Q: The target is a phage tail assembly protein from Enterobacteriaceae: MNKENVVTLDKPVVRGEQIIDQVTLMKPTAGTLRGVSLAAVANAEVDALIKVLPRMTAPMLTEQELAALELPDLVALAGKVVGFLSPSSAQ

The starting binder is an antibody Fv: VH: EVQLLESGGGLVQPGGSLRLSCAASGITFDDSSRMYWVRQAPGKGLEWIGSIRTGSGSTTYYADSAKGRFTISRDNSKNTLYLQMNSLRAEDTAVYYCARGRPGSHLFIGLWGQGTLVTVSS VL: DIQMTQSPSSLSASVGDRVTITCQASESVKYALLAWYQQKPGKAPKLLIYRANILQSGVPSRFSGSGSGTDFTLTISSLQPEDFATYYCQQYDIDSGLRWTFGGGTKVEIK

The two are predicted to dock like this:
Amino acid sequence: MNKENVVTLDKPVVRGEQIIDQVTLMKPTAGTLRGVSLAAVANAEVDALIKVLPRMTAPMLTEQELAALELPDLVALAGKVVGFLSPSSAQ
Amino acid sequence: EVQLLESGGGLVQPGGSLRLSCAASGITFDDSSRMYWVRQAPGKGLEWIGSIRTGSGSTTYYADSAKGRFTISRDNSKNTLYLQMNSLRAEDTAVYYCARGRPGSHLFIGLWGQGTLVTVSS
Amino acid sequence: DIQMTQSPSSLSASVGDRVTITCQASESVKYALLAWYQQKPGKAPKLLIYRANILQSGVPSRFSGSGSGTDFTLTISSLQPEDFATYYCQQYDIDSGLRWTFGGGTKVEIK
């Protein structure tokens, strides 16, 4: 995995005893975005991000966990998602 | 072989300003990094001053002792972290450490710089 | 803010002794988000233990951590001459403020 695609979370996601304080974003394909508007993802719309991020985070974050994120953490994740839509970041 | 090197410390009068720098080598600042400023007054314990996630959408957090007076920033193209200190007081006299979160457990500090001394005195 | 109180503030012990240092939080430190650092005179601190009981790579196994909630302990099972240092706990407050707090430190002196 590319270390440039790792995002540290200011407020970790908690699953019982497990603490998830960072996630890796996997490069999406068209299949990753199926059923979600490309324009909504490109505009970083919260509903679109919550739907696509479970398909592209390792460890996988659920929609419920994503909906509970602090806003700065969601913004950091959104920045990576939108960055994958740029030809320069794909290199 | 990752190293952090602070600079910019020195003597400054109360009410003055000073900017500290922290040059990082052997790493690249990105969204996987969390950086810290921690200070230690002579003969005293460690005090967290603030932290920043380096990357787009970065967020800064400050201790109450620093809020409104200190600003953490970075220049990822230079792999450099900054601490701008304004309205300095005698109690700000300390060694200031730059530090990096532990890879995989970034809420804990895995790497510390050597420190730079700031003395606030008339 | 969660306040961290370390005890004792200093202690003297002989090589080979078992040394116990405690850190008490004013409120529960959730999910064991607590670390221990060692600082030798004139040097920057060094991470020993994170998540209360996980030993950092390269740290001797004579160091161990335990505890949960408000009470945490660093133990050195057989004190060595190189363990002369000051030890600090540090917590991260996940619920309010997203803040880091250090304890006041414990100085360990070798007799």

Where do they meet?

A: All structures and binding effects here are predicted, not measured. H: and L: mark the binder's heavy and light chains, each numbered sequentially, and unprefixed residues are the target's. The site joins strands and loops around V6 to Q22 with a helix carrying P72 to K80. H:R34 and H:R53 form salt bridges with D10, CDR-H1 lies along V6 to T8, CDR-H3 meets D21, and the light chain covers P12, V14 and I19. Each mutant is compared with the reference, the best design so far.

Q: What do H:R34->N in CDR-H1 and H:G104->L in CDR-H3 do?

A: They make a much poorer predicted binder. H:R34 pairs with D10, and the H:G104 backbone hydrogen-bonds to Q22. The mutant cannot be placed reliably, so lost charge and crowding by leucine are only possible causes.

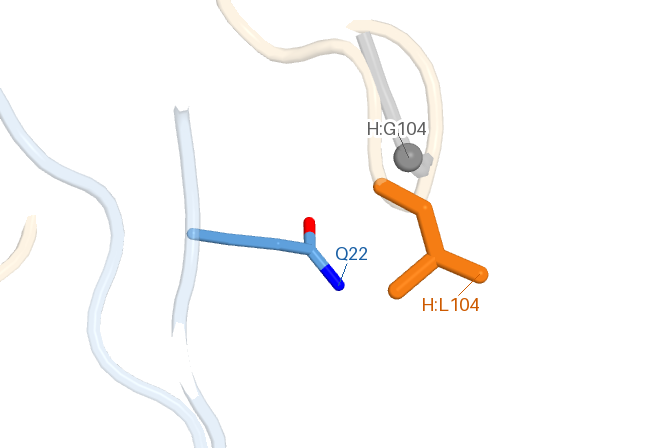
H:G104->L near Q22, overlaid on the reference pose, with the old side chain gray, the new one orange and the target blue. Throughout, dashed lines are the polar contacts of just the one model drawn; the text follows the consensus of the predictions, so the two can differ.

Q: And H:S56->R in CDR-H2 with H:S105->N in CDR-H3?

A: This is a poorer predicted binder. The serines only graze A76 and D21, respectively. Larger side chains may fit badly, but there is no dependable pose to show it.

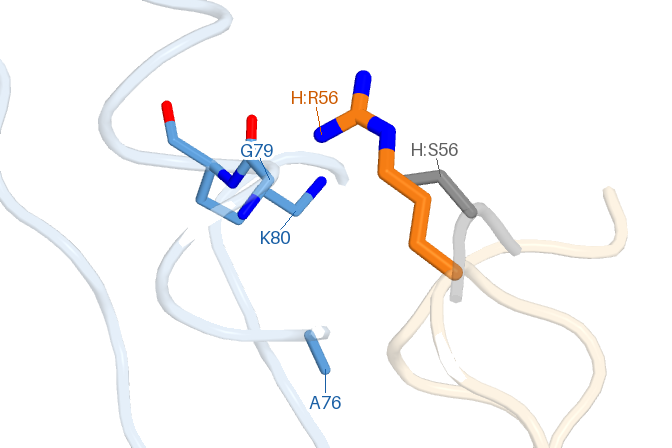
H:S56->R with A76, G79 and K80.

Q: What about H:S33->Y in CDR-H1 with L:Y31->K in CDR-L1?

A: That gives a better predicted binder, which becomes the reference. H:Y33 skims T8, as serine does. L:K31 gives up tyrosine's packing against V14 and I19 and just reaches E17. Meanwhile L:A32 and L:L33 settle against I19 and L:K30 bonds to the G16 backbone, though H:R53 loses its bond to P72. CDR-L1 may sit better without the ring, but neither substitution is tested alone.

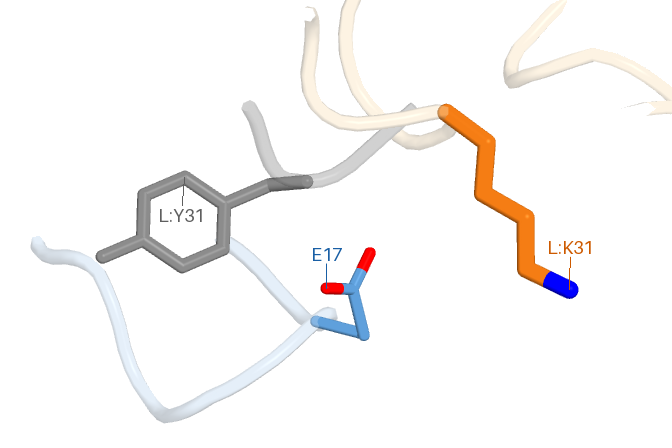
L:Y31->K near E17, with the old binder overlaid on the new pose.

Q: How do H:S32->F, H:G57->V and H:H106->Q fare, one in each heavy-chain CDR?

A: The mutant is a better predicted binder, and all three carry forward. Where serine rests on V6, H:F32 spans K3, V6 and Q22, and its backbone bonds to T8. H:V57 lies against P72, V75 and A76, where glycine has no lasting contact. H:Q106 keeps histidine's T8 packing and backbone bond to D21 but drops its other contacts. H:S105 gains a bond to D21, and H:R53 regains P72. Added nonpolar burial plausibly drives this joint gain.

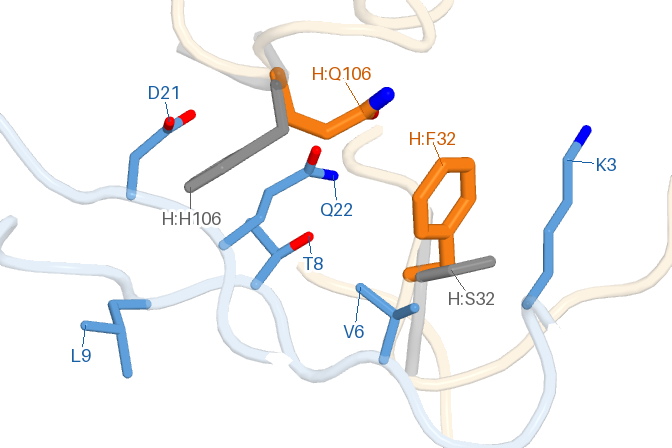
H:S32->F and H:H106->Q with K3, V6, T8, L9, D21 and Q22.

Q: What happens with H:D30->E in CDR-H1 and L:K31->Y?

A: The result is a far poorer predicted binder. H:E30 trades a faint contact with K3 for one with E4. Tyrosine recovers V14 and I19, but H:F32 leaves Q22, and H:S105 and H:L107 lose contacts with D21. Local packing may come at the expense of the wider fit.

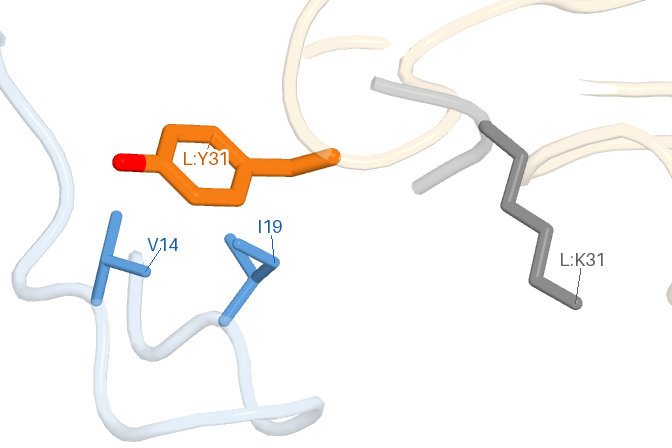
L:K31->Y with V14 and I19, the old binder overlaid on the new pose.

Q: And H:F32->V with L:I94->V in CDR-L3?

A: They give a much poorer predicted binder. H:V32 holds none of phenylalanine's contacts, and L:V94 only brushes P12, which isoleucine packs against. H:D31 also loses T8 and K80. Both positions stay nonpolar, suggesting that reach matters too.

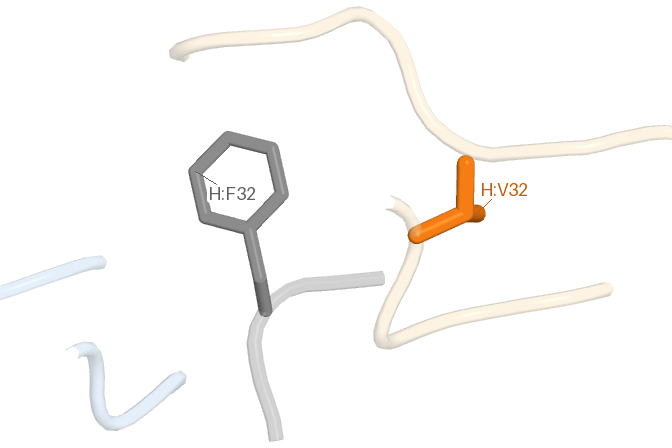
H:F32->V, with the old binder overlaid on the new pose and no target residue near enough to draw.

Q: What of H:R34->Q with H:R53->P in CDR-H2?

A: A far poorer predicted binder results. In the reference, both arginines pair with D10 and bond to the target backbone, and H:R53 also pairs with D73. The mutant has no trustworthy pose. Removing both charges from this acidic patch is a likely cause, and proline may also distort the loop.

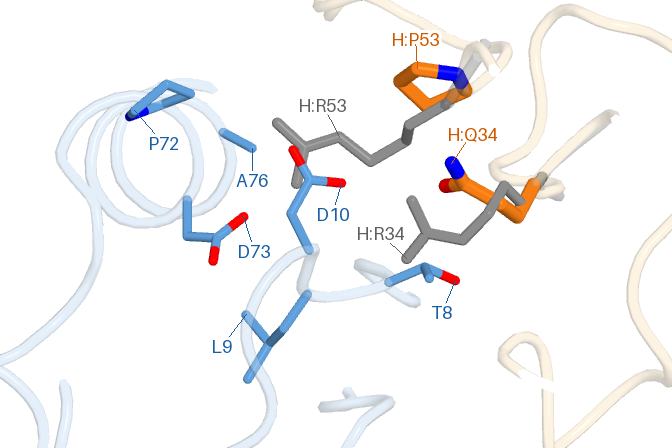
H:R53->P and H:R34->Q overlaid on the reference pose, with T8, D10, P72 and D73.

Q: How about H:V57->G and H:Q106->T?

A: This pair makes a much poorer predicted binder. Glycine abandons valine's patch on the helix, and H:D31 loses T8 and K80. H:T106 swaps T8 for Q22 and adds a hydrogen bond to D21, which apparently cannot compensate.

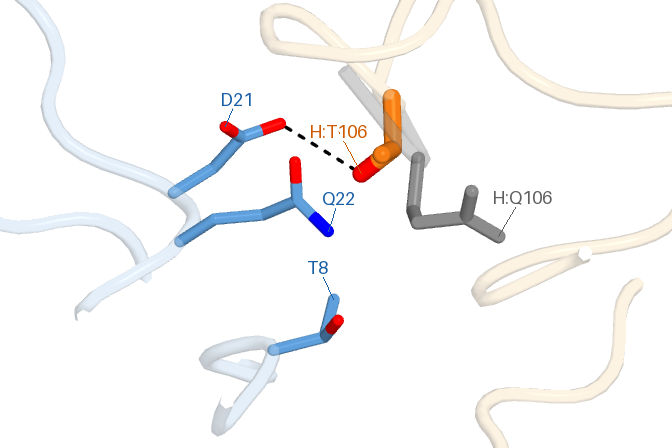
H:Q106->T with T8, D21 and Q22.

Q: What do H:S105->K and H:Q106->S give?

A: A poorer predicted binder. Despite its charge, lysine hardly reaches D21, and serine's hydrogen bond is gone. The shorter H:S106 retains only glancing contact with T8 and D21. Farther off, H:V57 slips from P72.

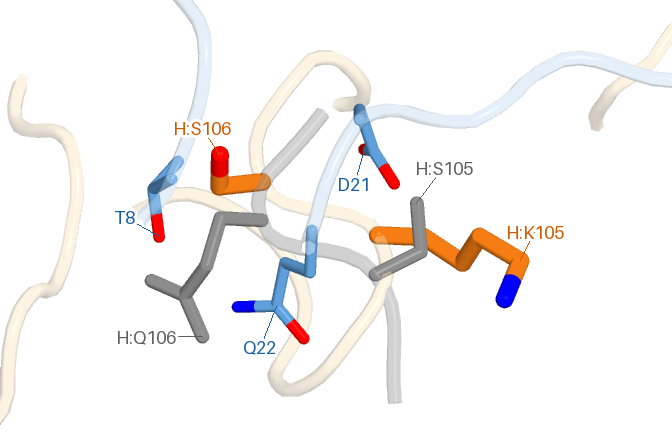
H:Q106->S and H:S105->K with T8, D21 and Q22.

Q: And H:D31->Y and H:F32->V, with L:A32->W in CDR-L1?

A: Together they yield a poorer predicted binder. Tryptophan extends alanine's I19 contact to P12 and V14, but the pose moves. H:Y31 rests on K3 in place of aspartate's V7, T8 and K80, H:V32 loses phenylalanine's contacts, and H:V57 leaves the helix. These losses seem to outweigh the added packing.

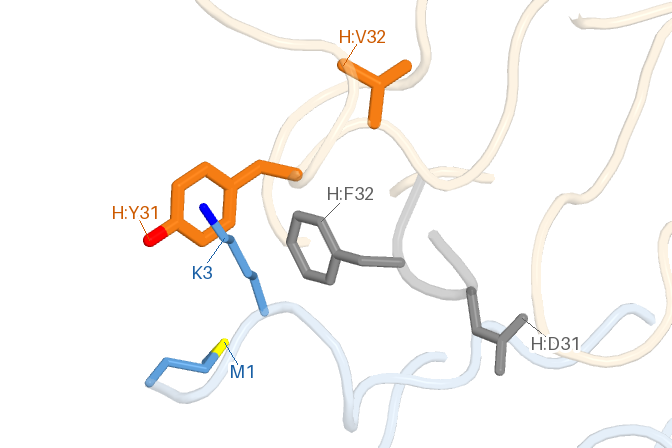
H:D31->Y and H:F32->V with M1 and K3, the old binder overlaid on the new pose.

Q: What about H:D31->E with L:S96->N in CDR-L3?

A: This mutant is a better predicted binder and the new reference. Glutamate keeps the packing against V7 and K80 and the backbone pairing with T8, and adds A76, though the K80 salt bridge goes. Neither L:S96 nor L:N96 engages the target steadily. Glutamate's extra length may help, but its effect is not isolated.

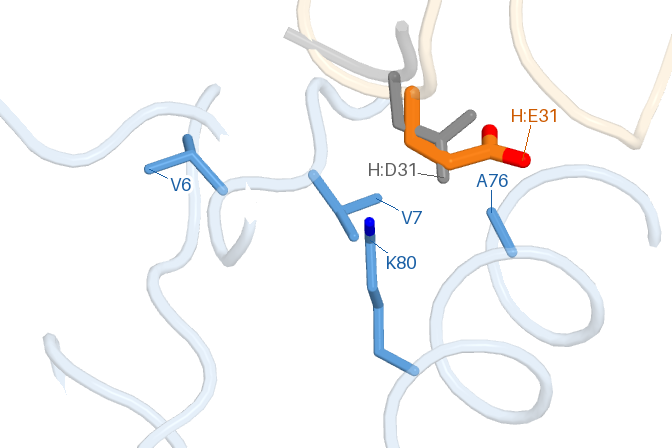
H:D31->E with V6, V7, A76 and K80.

Q: How do H:D30->N and H:Y33->H fare?

A: They produce a poorer predicted binder. In the current reference, H:D30 grazes K3 and H:Y33 hydrogen-bonds to it, while neither replacement keeps a stable contact. H:E31 also loses V7 and T8, suggesting a looser CDR-H1.

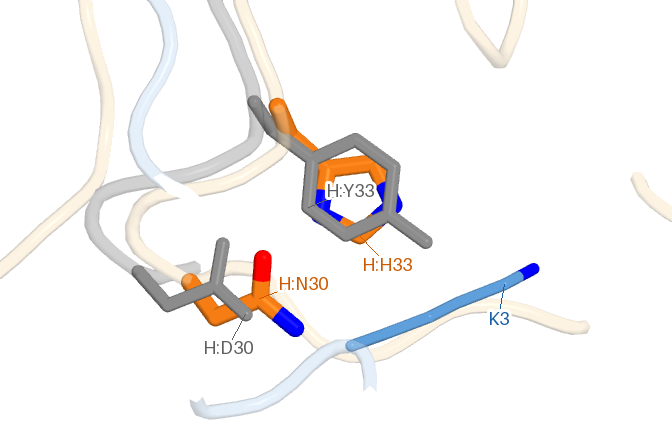
H:Y33->H and H:D30->N with K3.

Q: And H:R53->S with H:S105->R?

A: That is a far poorer predicted binder. Serine cannot supply the salt bridges to D10 and D73, and H:R105 replaces a hydrogen-bond partner of D21. The pose is too uncertain to read, but a charge added elsewhere seems not to stand in for H:R53.

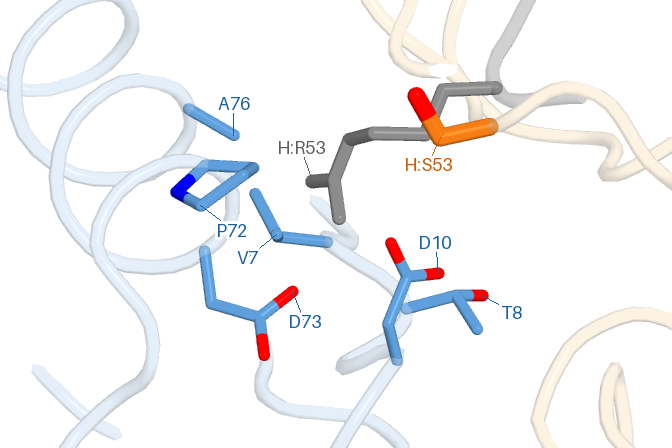
H:R53->S overlaid on the reference pose, with T8, D10, P72 and D73.

Q: What comes of H:F32->S with L:K31->Y and L:L33->A in CDR-L1?

A: A much poorer predicted binder emerges. In a shifted pose, H:S32 engages V7 and T8 but not phenylalanine's M1, K3, V6 and Q22. L:Y31 covers V14, E17 and I19, L:A33 loses leucine's hold on I19, and H:E31 loses V7, T8 and K80. New hydrogen bonds to T8 apparently do not repay these losses.

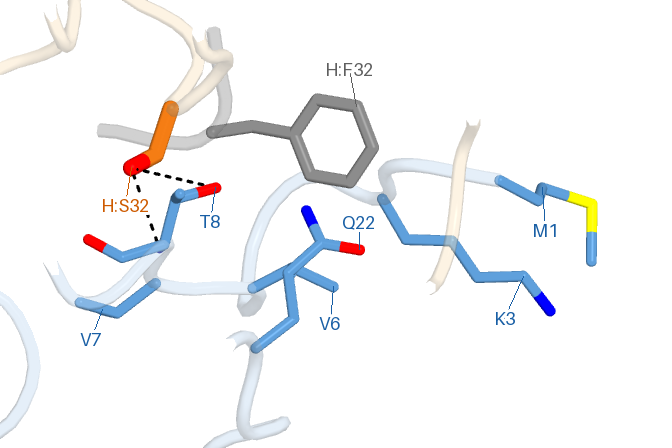
H:F32->S with M1, K3, V6, V7, T8 and Q22.

Q: What about H:F32->L and H:Q106->Y?

A: The mutant is a poorer predicted binder. Tyrosine lies against T8 as glutamine does, but leucine keeps none of phenylalanine's contacts, and H:E31 again loses V7, T8 and K80. A flat ring may suit H:32 better than a branched chain.

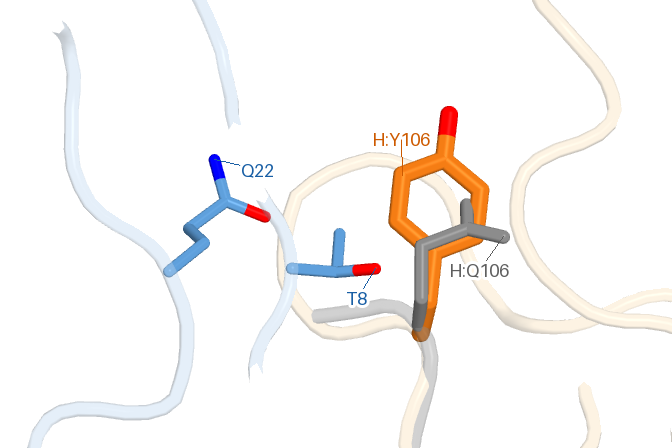
H:Q106->Y with T8 and Q22.

Q: And H:R34->Q with L:I94->L?

A: They make a far poorer predicted binder. Leucine preserves the P12 packing. Glutamine reduces the D10 salt bridge to a hydrogen bond and gives up T8, and the neighboring CDR-H1 contacts rearrange. Losing arginine is the likelier cause.

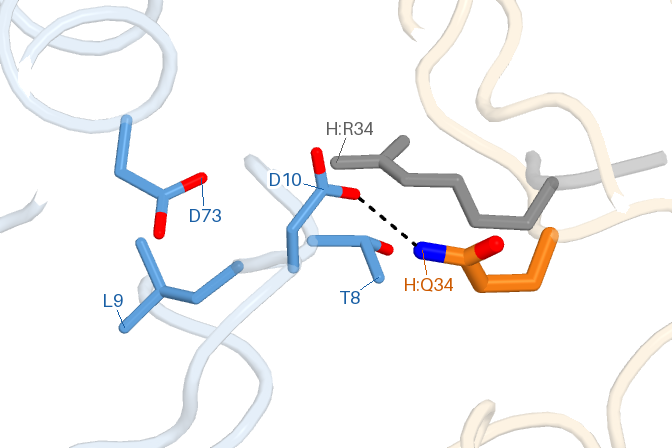
H:R34->Q with T8, L9, D10 and D73.

Q: How do H:R34->V, H:L107->I in CDR-H3 and L:K30->R in CDR-L1 fare?

A: This is a much poorer predicted binder. Valine loses D10 and scarcely meets T8. H:I107 keeps P12, adds I19 and meets D21 through a backbone bond instead of packing, while L:R30 rests on V14 as lysine does. The missing salt bridge is again the main suspect.

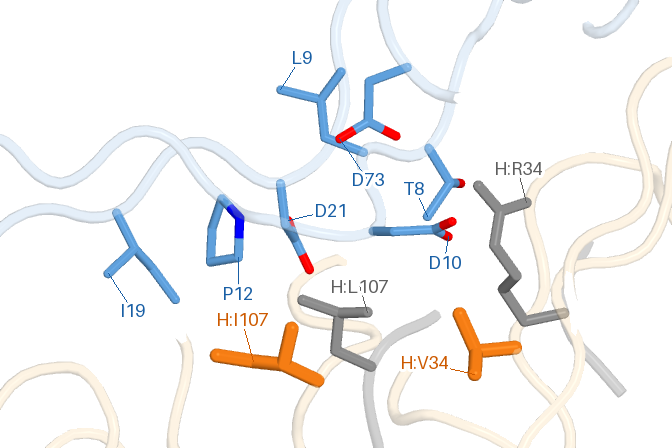
H:L107->I and H:R34->V with T8, D10, P12, I19 and D21.

Q: Which design is best overall?

A: The one carrying H:D31->E, H:S32->F, H:S33->Y, H:G57->V, H:H106->Q, L:Y31->K and L:S96->N. It is a far better predicted binder than the start, with a confidently modelled interface.

Its sequence is: VH: EVQLLESGGGLVQPGGSLRLSCAASGITFDEFYRMYWVRQAPGKGLEWIGSIRTGSVSTTYYADSAKGRFTISRDNSKNTLYLQMNSLRAEDTAVYYCARGRPGSQLFIGLWGQGTLVTVSS VL: DIQMTQSPSSLSASVGDRVTITCQASESVKKALLAWYQQKPGKAPKLLIYRANILQSGVPSRFSGSGSGTDFTLTISSLQPEDFATYYCQQYDIDNGLRWTFGGGTKVEIK

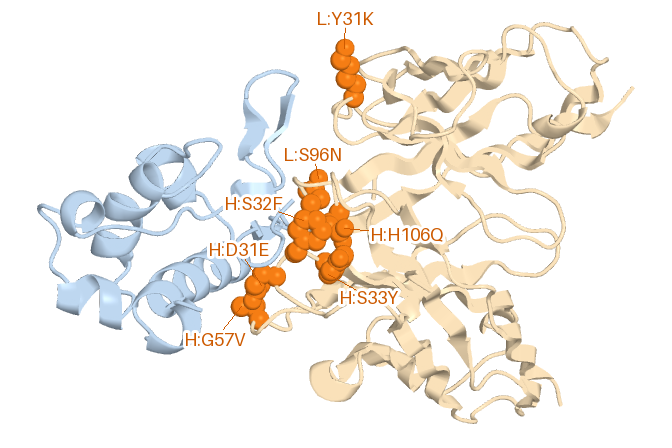
The final complex, with the target pale blue, the binder pale orange and side chains that differ from the start as orange spheres.

Q: What does this target want from a binder?

A: The substitutions come in groups, so single-position preferences are inferences. The predictions favor arginines at H:34 and H:53, facing the acidic patch of D10 and D73. Every mutant lacking either is a far poorer predicted binder.

Around that center, they favor an aromatic ring at H:32 against M1, K3, V6 and Q22, and a compact nonpolar side chain at H:57 against P72, V75 and A76. Glutamate suits H:31, where it packs on V7 and the helix while its backbone pairs with T8. Tyrosine at H:33 and serine at H:105 offer hydrogen bonds to K3 and D21, and glutamine at H:106 reaches T8. Nonpolar H:L107 and L:I94 cover P12, while L:A32 and L:L33 cover I19, with lysine beside them at L:31.

The predictions disfavor replacing either arginine, shrinking H:F32 or H:V57, and restoring tyrosine at L:31. They also warn against gaining contacts in one loop while CDR-H1 loses its hold on the target's strand.